# A nanobody against the strand face of a PqqD family protein

The target was a PqqD family protein from Pseudomonadota, or possibly one domain of it.

Target sequence: MNLTDRVAIPAQVMARQVGKETVILDLASGTYFGLDPVGARIWILLSEGKTVGEICRTMLDEYEVEPAPLEKDVLSLLQTLERQGLVKIEAA

The site lay almost entirely on β-strands, where nonpolar side chains mingled with charged ones and exposed backbone. The binder was a 116-residue nanobody.

Starting design: EVQLVESGGGLVQPGRSLTLSCAASGFTEGIILRGWYRQAPGKQRELVAAIIDDETGYADSVKGRFTISRDNAKNSIYLQMNSLRPEDTALYYCAALKVHSNKDYWGQGTQVTVSS

Co-folded model of the target and the binder:
Amino acid sequence: MNLTDRVAIPAQVMARQVGKETVILDLASGTYFGLDPVGARIWILLSEGKTVGEICRTMLDEYEVEPAPLEKDVLSLLQTLERQGLVKIEAA
Amino acid sequence: EVQLVESGGGLVQPGRSLTLSCAASGFTEGIILRGWYRQAPGKQRELVAAIIDDETGYADSVKGRFTISRDNAKNSIYLQMNSLRPEDTALYYCAALKVHSNKDYWGQGTQVTVSS
Repeated sequence: MNLTDRVAIPAQVMARQVGKETVILDLASGTYFGLDPVGARIWILLSEGKTVGEICRTMLDEYEVEPAPLEKDVLSLLQTLERQGLVKIEAA
Repeated sequence: EVQLVESGGGLVQPGRSLTLSCAASGFTEGIILRGWYRQAPGKQRELVAAIIDDETGYADSVKGRFTISRDNAKNSIYLQMNSLRPEDTALYYCAALKVHSNKDYWGQGTQVTVSS
């Protein structure tokens, strides 16, 4: 996964905000996945068509956290979502 | 403790209707009802109908025949099944999700058998 990669959301995947969290459902697989408030923000950014690097930069501007832990958490979340079939990682 | 109890299953002829109910109790903050799944013998469990907030979704095989609904006062979800077919024969489960931890909760299931 490269910082220039983009993230696509499959057409059958739906998401809703429930309180401060986001719930994702893949209608084809029946997979549900919950995102805490930080993950919900990442989901918004990838829905806007940002690259992996742009998501990381935006999160660093919005949160007072160290770059390395934040980038690790963003990449880990995206890899988990890809493994669940909820997103597709696409080369720029 | 989280409990999900399905009811309303049975043996029915093709073309008939059934209504399934799922009563939930013991929910804590961050637990939501997800919807209905089914598992036929020798097959994987599949999504039948889903509900998130006020939005619903259906598997293609049941679209137009099944309707999911929710009664928040009774903490329950329902599945209205019309025009039943033999391929709808399965054990039907309702499910819940603890969003923060991604923990699934399942009921014991209610059997639906559609046969002549």

Residues are numbered sequentially along each chain, not by an antibody convention. All structures were modelled and all effects on binding predicted from those models; nothing was measured.

At the start, the binder's CDR1 loop met target V23, G30 and Y32, while CDR2 covered target R16, V23, L25 and Y32. CDR3 reached target E21, V23 and the stretch from Y32 to G34, and the framework rested on target L27 and G30. Each trial edited the current lead, the best design up to that point, beginning with the starting design.

## CDR3 and the patch around target R16

In trial 1, the edit N102G sent predicted affinity sharply down. Binder N102, in CDR3, had lain against target F33 and G34 and hydrogen-bonded to the G34 backbone. Glycine has no side chain to do this and also makes a loop more flexible, either of which may have mattered. The variant could not be placed reliably on the target, and the starting design was kept.

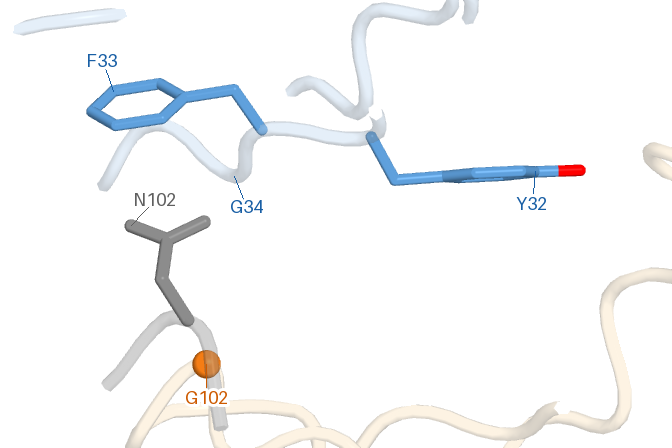
Binder edit N102G, laid onto the earlier pose, with the old side chain in gray, the new residue in orange and target Y32, F33 and G34 in blue. The close-ups each come from a single predicted structure, whose polar contacts are dashed; the text counts only contacts that most of the models share.

Versus the current lead, E55R with N102D (trial 2) was predicted to bind far worse. Binder E55, in CDR2, had formed a salt bridge with target R16, so an arginine there would plausibly have been repelled. Aspartate at 102 meanwhile removed the amide beside the target G34 backbone. With no dependable model of the complex, neither explanation could be checked, and the pair was dropped.

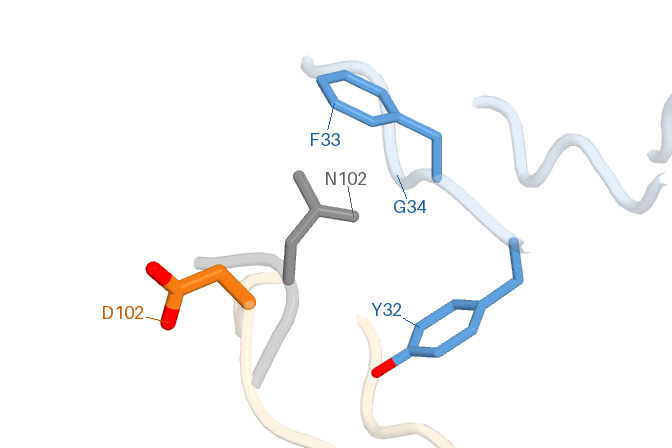
Binder edit N102D beside target Y32, F33 and G34.

In trial 3, E55L and L97I together seemed strongly favorable to predicted binding, and the variant became the current lead. Binder L55 gave up the salt bridge but lay against both M14 and R16 of the target. Leucine suits methionine and the hydrocarbon stem of arginine alike. In CDR3, I97 kept its predecessor's contact with target Y32.

Elsewhere, binder L33 settled onto target L25 and Y32, and binder L47 reached L25, while binder R34 lost its hold on target G30 and Y32. This more nonpolar interface may explain the gain, but neither edit could be credited alone.

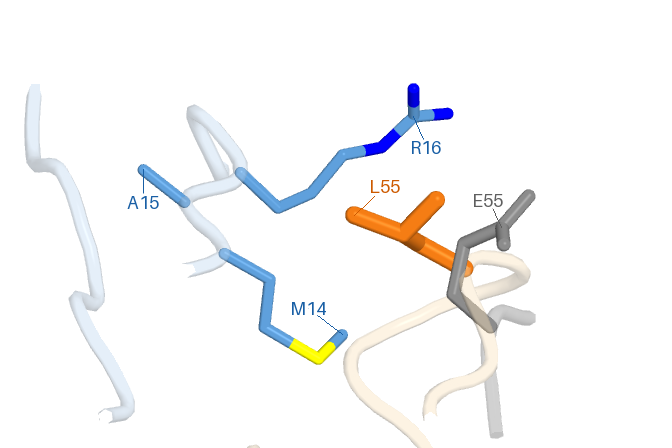
Binder edit E55L beside target M14, A15 and R16.

For H100S, in trial 4, predicted affinity fell steeply. Binder H100, in CDR3, had rested against target E21 and hydrogen-bonded to it, whereas the short serine hardly reached it. The binder shifted, restoring the old contacts of its R34 and losing the new ones of L33 and L47. The histidine, which probably helped to set the whole binder's orientation, was retained.

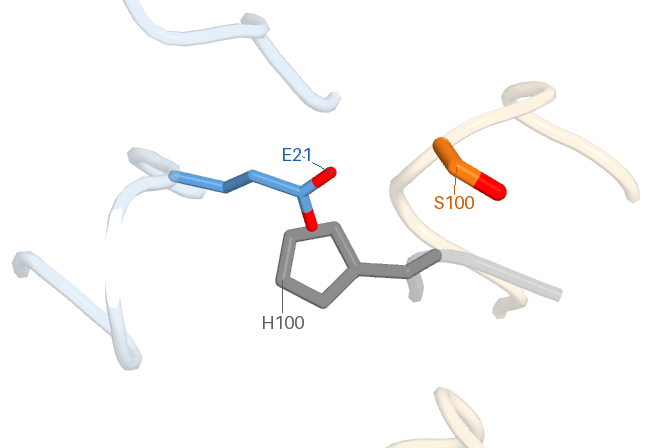
Binder edit H100S beside target E21.

Compared with the current lead, L55I plus I97V (trial 5) was expected to bind far worse. Binder L55 had covered target M14 and R16, and I97 had met target Y32. Isoleucine branches closer to the backbone than leucine, and valine is a carbon smaller than isoleucine, so shape may have mattered as much as hydrophobicity. No trustworthy pose emerged, and neither edit was kept.

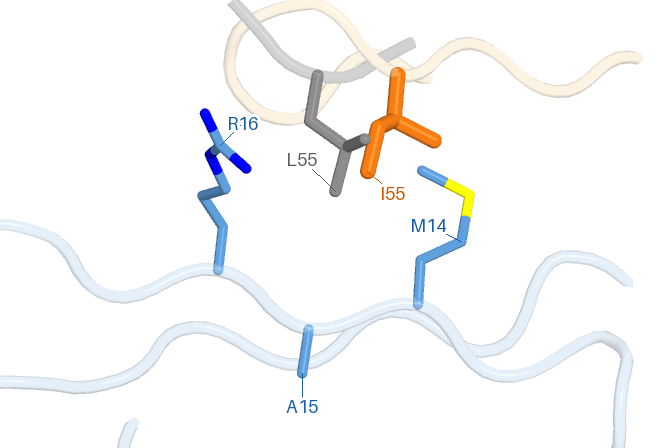
Binder edit L55I near target M14, A15 and R16.

## The surface around target V23, L25 and L27

Placed in the current lead, L33V and Y58F (trial 6) appeared unfavorable to modelled binding. In CDR1, L33 had bridged target L25 and Y32, but valine only grazed target V23 and L25. In CDR2, residue 58 skimmed target L27 with or without its hydroxyl. The shortened side chain at 33 was the likelier cause, although the edits were tested and discarded together.

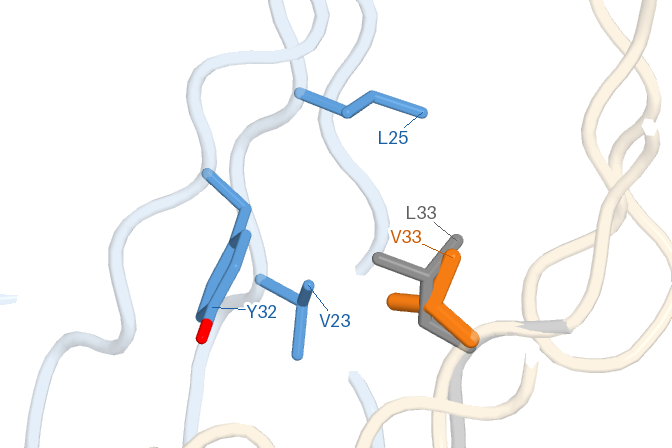
Binder edit L33V among target V23, L25 and Y32.

Trial 7 paired T56V with G57L, and computed affinity dropped a long way. Both CDR2 residues had been marginal, T56 brushing target M14 and G57 brushing target M14 and L27. V56 made no lasting contact, while L57 leaned on L27. The binder moved, however, and its I32 and L33 lost their contacts with target V23, L25 and Y32. Bulk in place of glycine may have forced that move. The current lead stood.

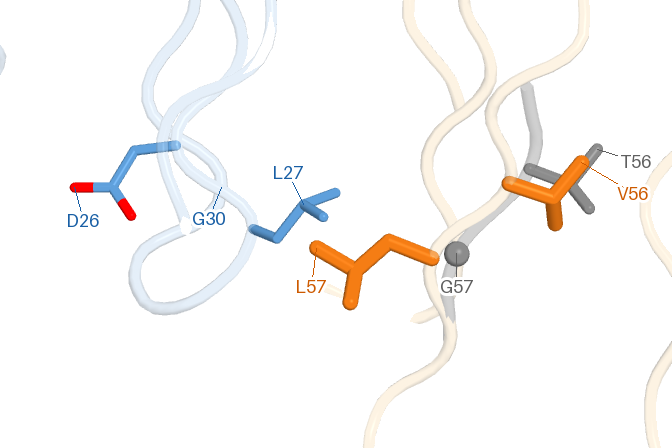
Binder edits G57L and T56V near target D26, L27 and G30, with the old binder laid onto the new pose.

Against the current lead, I52V (trial 8) was modelled as binding far worse. Binder I52, in CDR2, had spanned target M14, R16 and V23; valine kept R16 and V23 but exchanged M14 for L25. The pose changed, with binder I32 and L33 disengaging and R34 returning to target G30 and Y32. The extra carbon of isoleucine apparently helped to seat CDR1 as well, and I52 stayed.

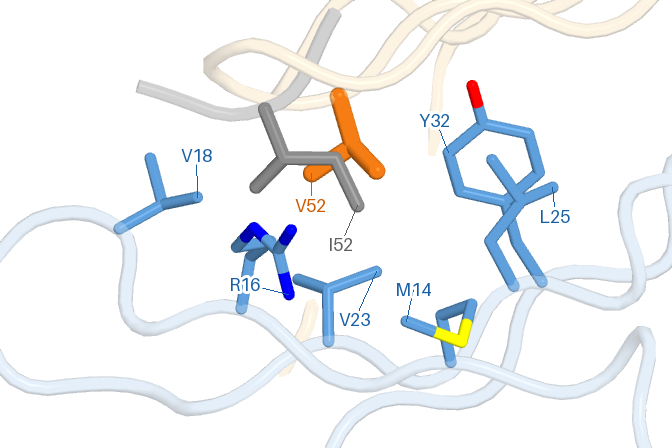
Binder edit I52V among target M14, R16, V18, V23, L25 and Y32.

In trial 9, V99R seemed highly unfavorable to predicted binding. Binder V99, in CDR3, had nestled against target V23 and Y32. Arginine instead formed a salt bridge with target E21. Binder R34 and Y37 gained contacts, but I32 and L33 lost theirs. An ion pair, which must compete with water, probably could not repay the lost nonpolar packing, and the edit was set aside.

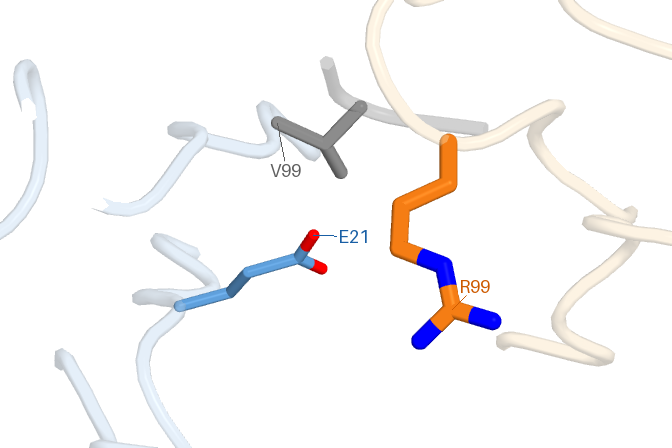
Binder edit V99R beside target E21, with the old binder laid onto the new pose.

## Around target R16, V18 and Y32

With D53E and H100S, in trial 10, predicted affinity was far lower. Binder D53, in CDR2, had formed a salt bridge with target R16, whereas glutamate lay against target V18. Serine at 100 again scarcely reached target E21, and the binder shifted, losing the contacts of its I32 and L33. H100S had been very costly alone, so this rejected pair said little about D53E.

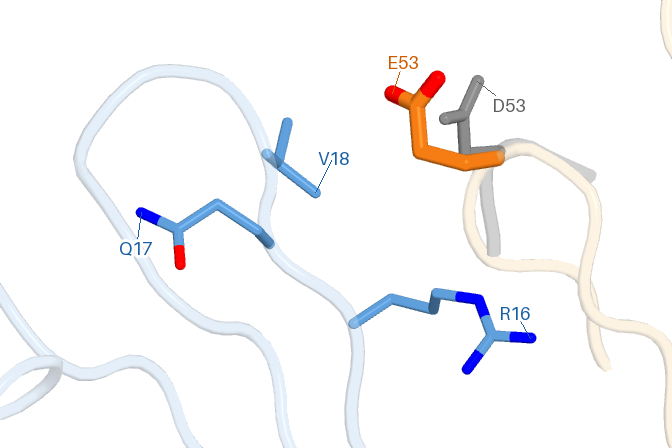
Binder edit D53E near target R16, Q17 and V18.

Versus the current lead, D53E with D104E (trial 11) was predicted to bind better, and both edits were carried forward. Each lengthened an acidic side chain by one carbon. Binder E53 kept the salt bridge to target R16 and also reached V18. In CDR3, where D104 had made no consistent contact, E104 lay against target Y32 and hydrogen-bonded to it. Added reach at unchanged charge was a plausible reason, though each edit's share remained unknown.

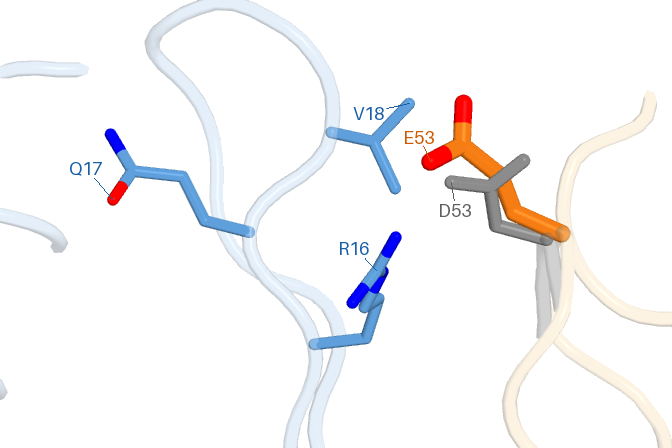
Binder edit D53E near target R16, Q17 and V18.

The combination of E53Y and V99S (trial 12) appeared very unfavorable to computed binding. Tyrosine removed the charge that had paired with target R16 and put a bulky ring near target V18. Serine put a small polar group where valine had met target V23 and Y32. Either could have been harmful, but the modelled complex was too uncertain to tell, and the current lead was unchanged.

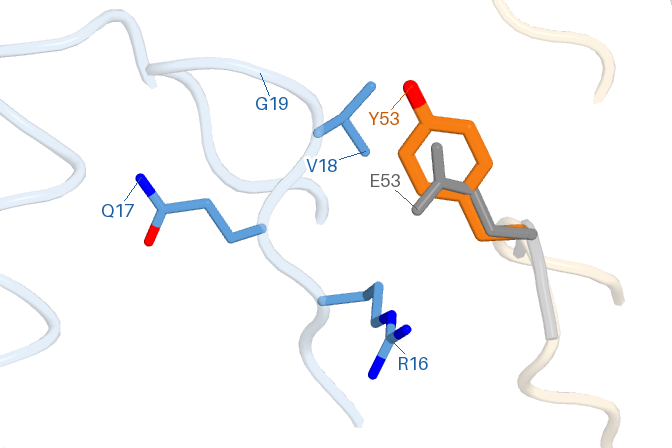
Binder edit E53Y near target R16, Q17, V18 and G19.

In trial 13, L33N brought predicted affinity sharply down. The asparagine still touched target Y32 but met V23 in place of L25. Binder V99 and E104 lost their contacts with target Y32, while R34 and Y37 gained hydrogen bonds. Asparagine is close to leucine in size, which suggested that this position needed a nonpolar side chain against target L25. Leucine was kept.

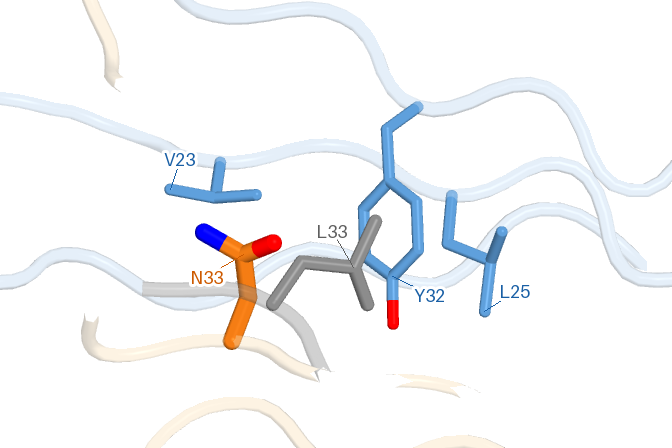
Binder edit L33N among target V23, L25 and Y32.

Relative to the current lead, N102D (trial 14) was expected to bind about equally well, and it was not adopted. By now binder N102 only brushed target Y32, no longer making its starting contacts with target F33 and G34. Aspartate added a hydrogen bond to Y32, perhaps offset by the cost of drawing a charge out of water. This position's importance seemed to depend on the surrounding interface.

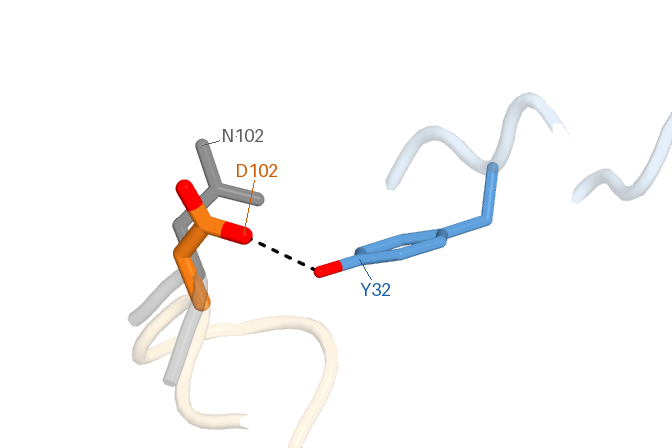
Binder edit N102D beside target Y32.

In trial 15, E53I with D54H looked unfavorable to predicted binding. Both CDR2 acids had formed salt bridges with target R16. I53 retained only the contact with target V18, and H54 found no stable partner. Binder I32 also reached V18, but this apparently did not make up for the lost charge pairing. Both acids stayed.

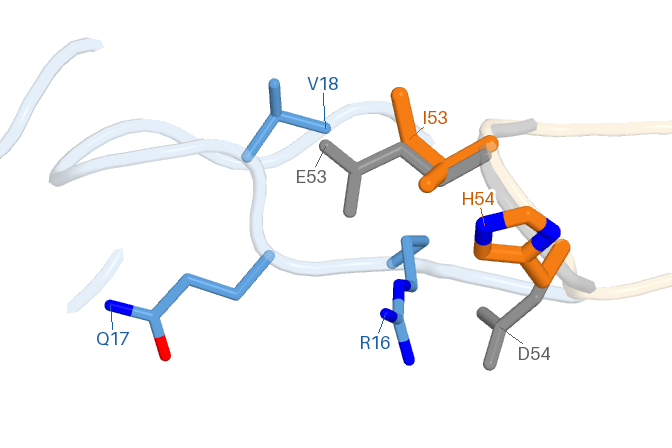
Binder edits E53I and D54H near target R16, Q17 and V18.

## The nonpolar center and its margins

For L55A with V99L, in trial 16, computed affinity fell heavily. Alanine at 55 still met target R16 but no longer reached M14. Leucine at 99 kept target V23 but traded Y32 for E21. Binder L33 disengaged and E104 lost its hydrogen bond, while R34 and Y37 made new contacts. Both edits preserved nonpolar character, so a poor fit was the probable fault. Neither was retained.

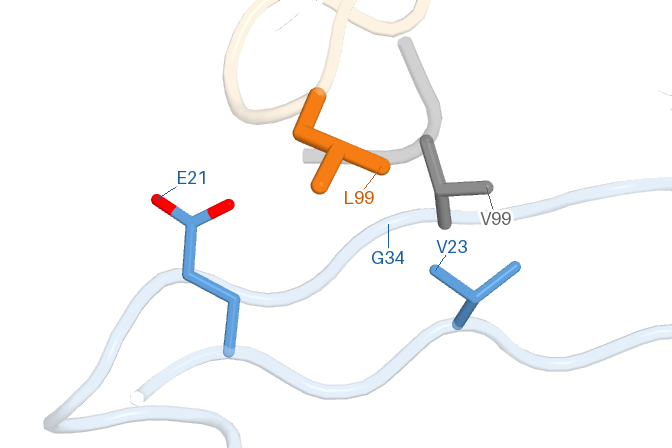
Binder edit V99L near target E21, V23 and G34, with the old binder laid onto the new pose.

Set against the current lead, L33F plus L55W (trial 17) was predicted to bind far worse. Tryptophan spread over target M14, R16, L25 and L27, but phenylalanine lost target L25 and made only glancing contact with Y32. Binder I52 also parted from target M14. The larger rings may have crowded out the packing that the leucines allowed, and the pair was dropped.

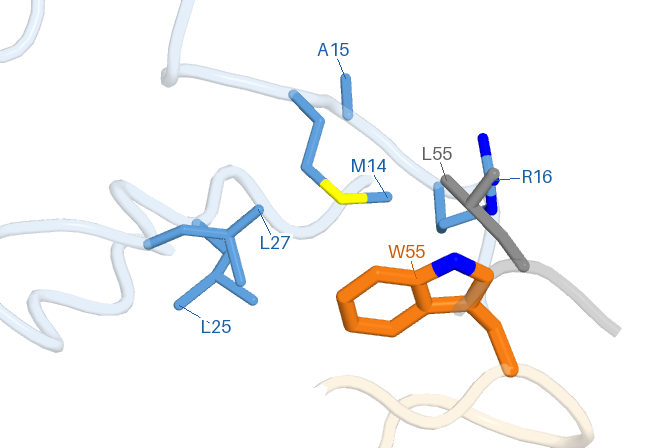
Binder edit L55W among target M14, A15, R16, L25 and L27.

Placed in the current lead, Y58R (trial 18) seemed inconsequential for modelled binding. Arginine, like tyrosine, merely skimmed target L27, although binder E53 gained some packing against target R16. Position 58 probably lay too far toward the margin for its chemistry to count for much, and tyrosine remained.

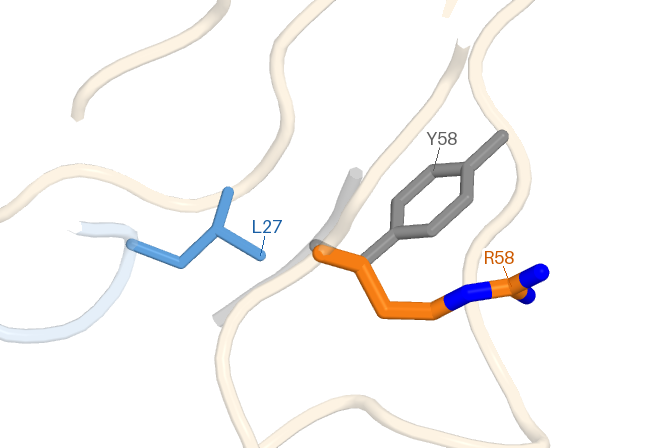
Binder edit Y58R beside target L27.

In trial 19, I32N moved predicted affinity up, and the variant became the current lead. Binder I32, in CDR1, had touched target V23, while asparagine lay against both V18 and V23. Binder E53 added packing against target R16, and V99 reached target F33. No new hydrogen bond appeared, so a closer overall fit was the likely benefit; the contacts did not explain why a polar residue achieved it.

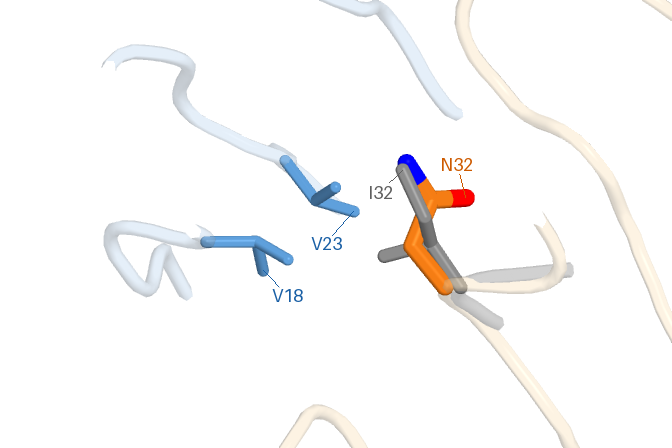
Binder edit I32N beside target V18 and V23.

## The interface as a whole

The best design overall came from trial 19 and carried I32N, D53E, E55L, L97I and D104E. It was predicted to bind far better than the starting design, and its interface was modelled with confidence.

Final design: EVQLVESGGGLVQPGRSLTLSCAASGFTEGINLRGWYRQAPGKQRELVAAIIEDLTGYADSVKGRFTISRDNAKNSIYLQMNSLRPEDTALYYCAAIKVHSNKEYWGQGTQVTVSS

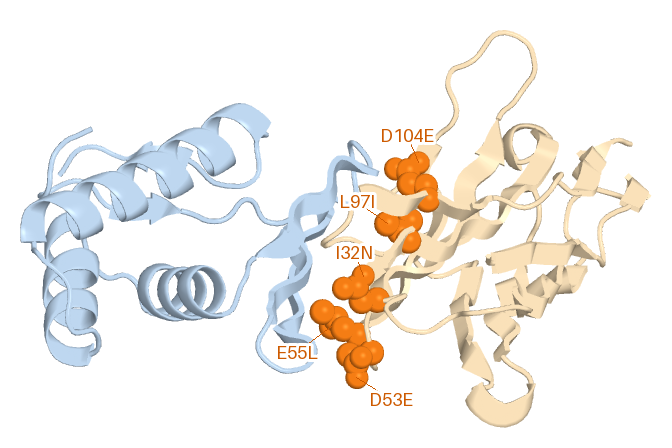
The final complex, with the target in pale blue, the binder in pale orange and the side chains that differ from the start as orange spheres.

The predictions favored a center of closely fitted aliphatic side chains. Binder L33 lay on target L25 and Y32, I52 and L55 on target M14 and R16, I97 on target Y32, and V99 on target V23, Y32 and F33. Framework L47, never varied, covered target L25, L27 and G30. Single edits supported the choice of L33, I52 and V99, whereas the evidence for L55 and I97 came from pairs.

Around that center, the models preferred binder H100, which finally lay against target E21 and hydrogen-bonded to the backbone of target T22 and L35, and asparagine over isoleucine at binder position 32. Paired edits also favored acids at binder positions 53 and 54, near target R16, and glutamate at 104, reaching target Y32. Binder position 58 tolerated arginine, and position 102, sensitive at the start, later tolerated aspartate.

The predictions argued against shrinking or enlarging the central side chains, making them polar or charged, and replacing binder H100 with serine. Added bulk at binder positions 56 and 57 also fared poorly. Whatever contacts a variant gained, it was predicted to bind worse whenever binder L33 no longer bridged target L25 and Y32.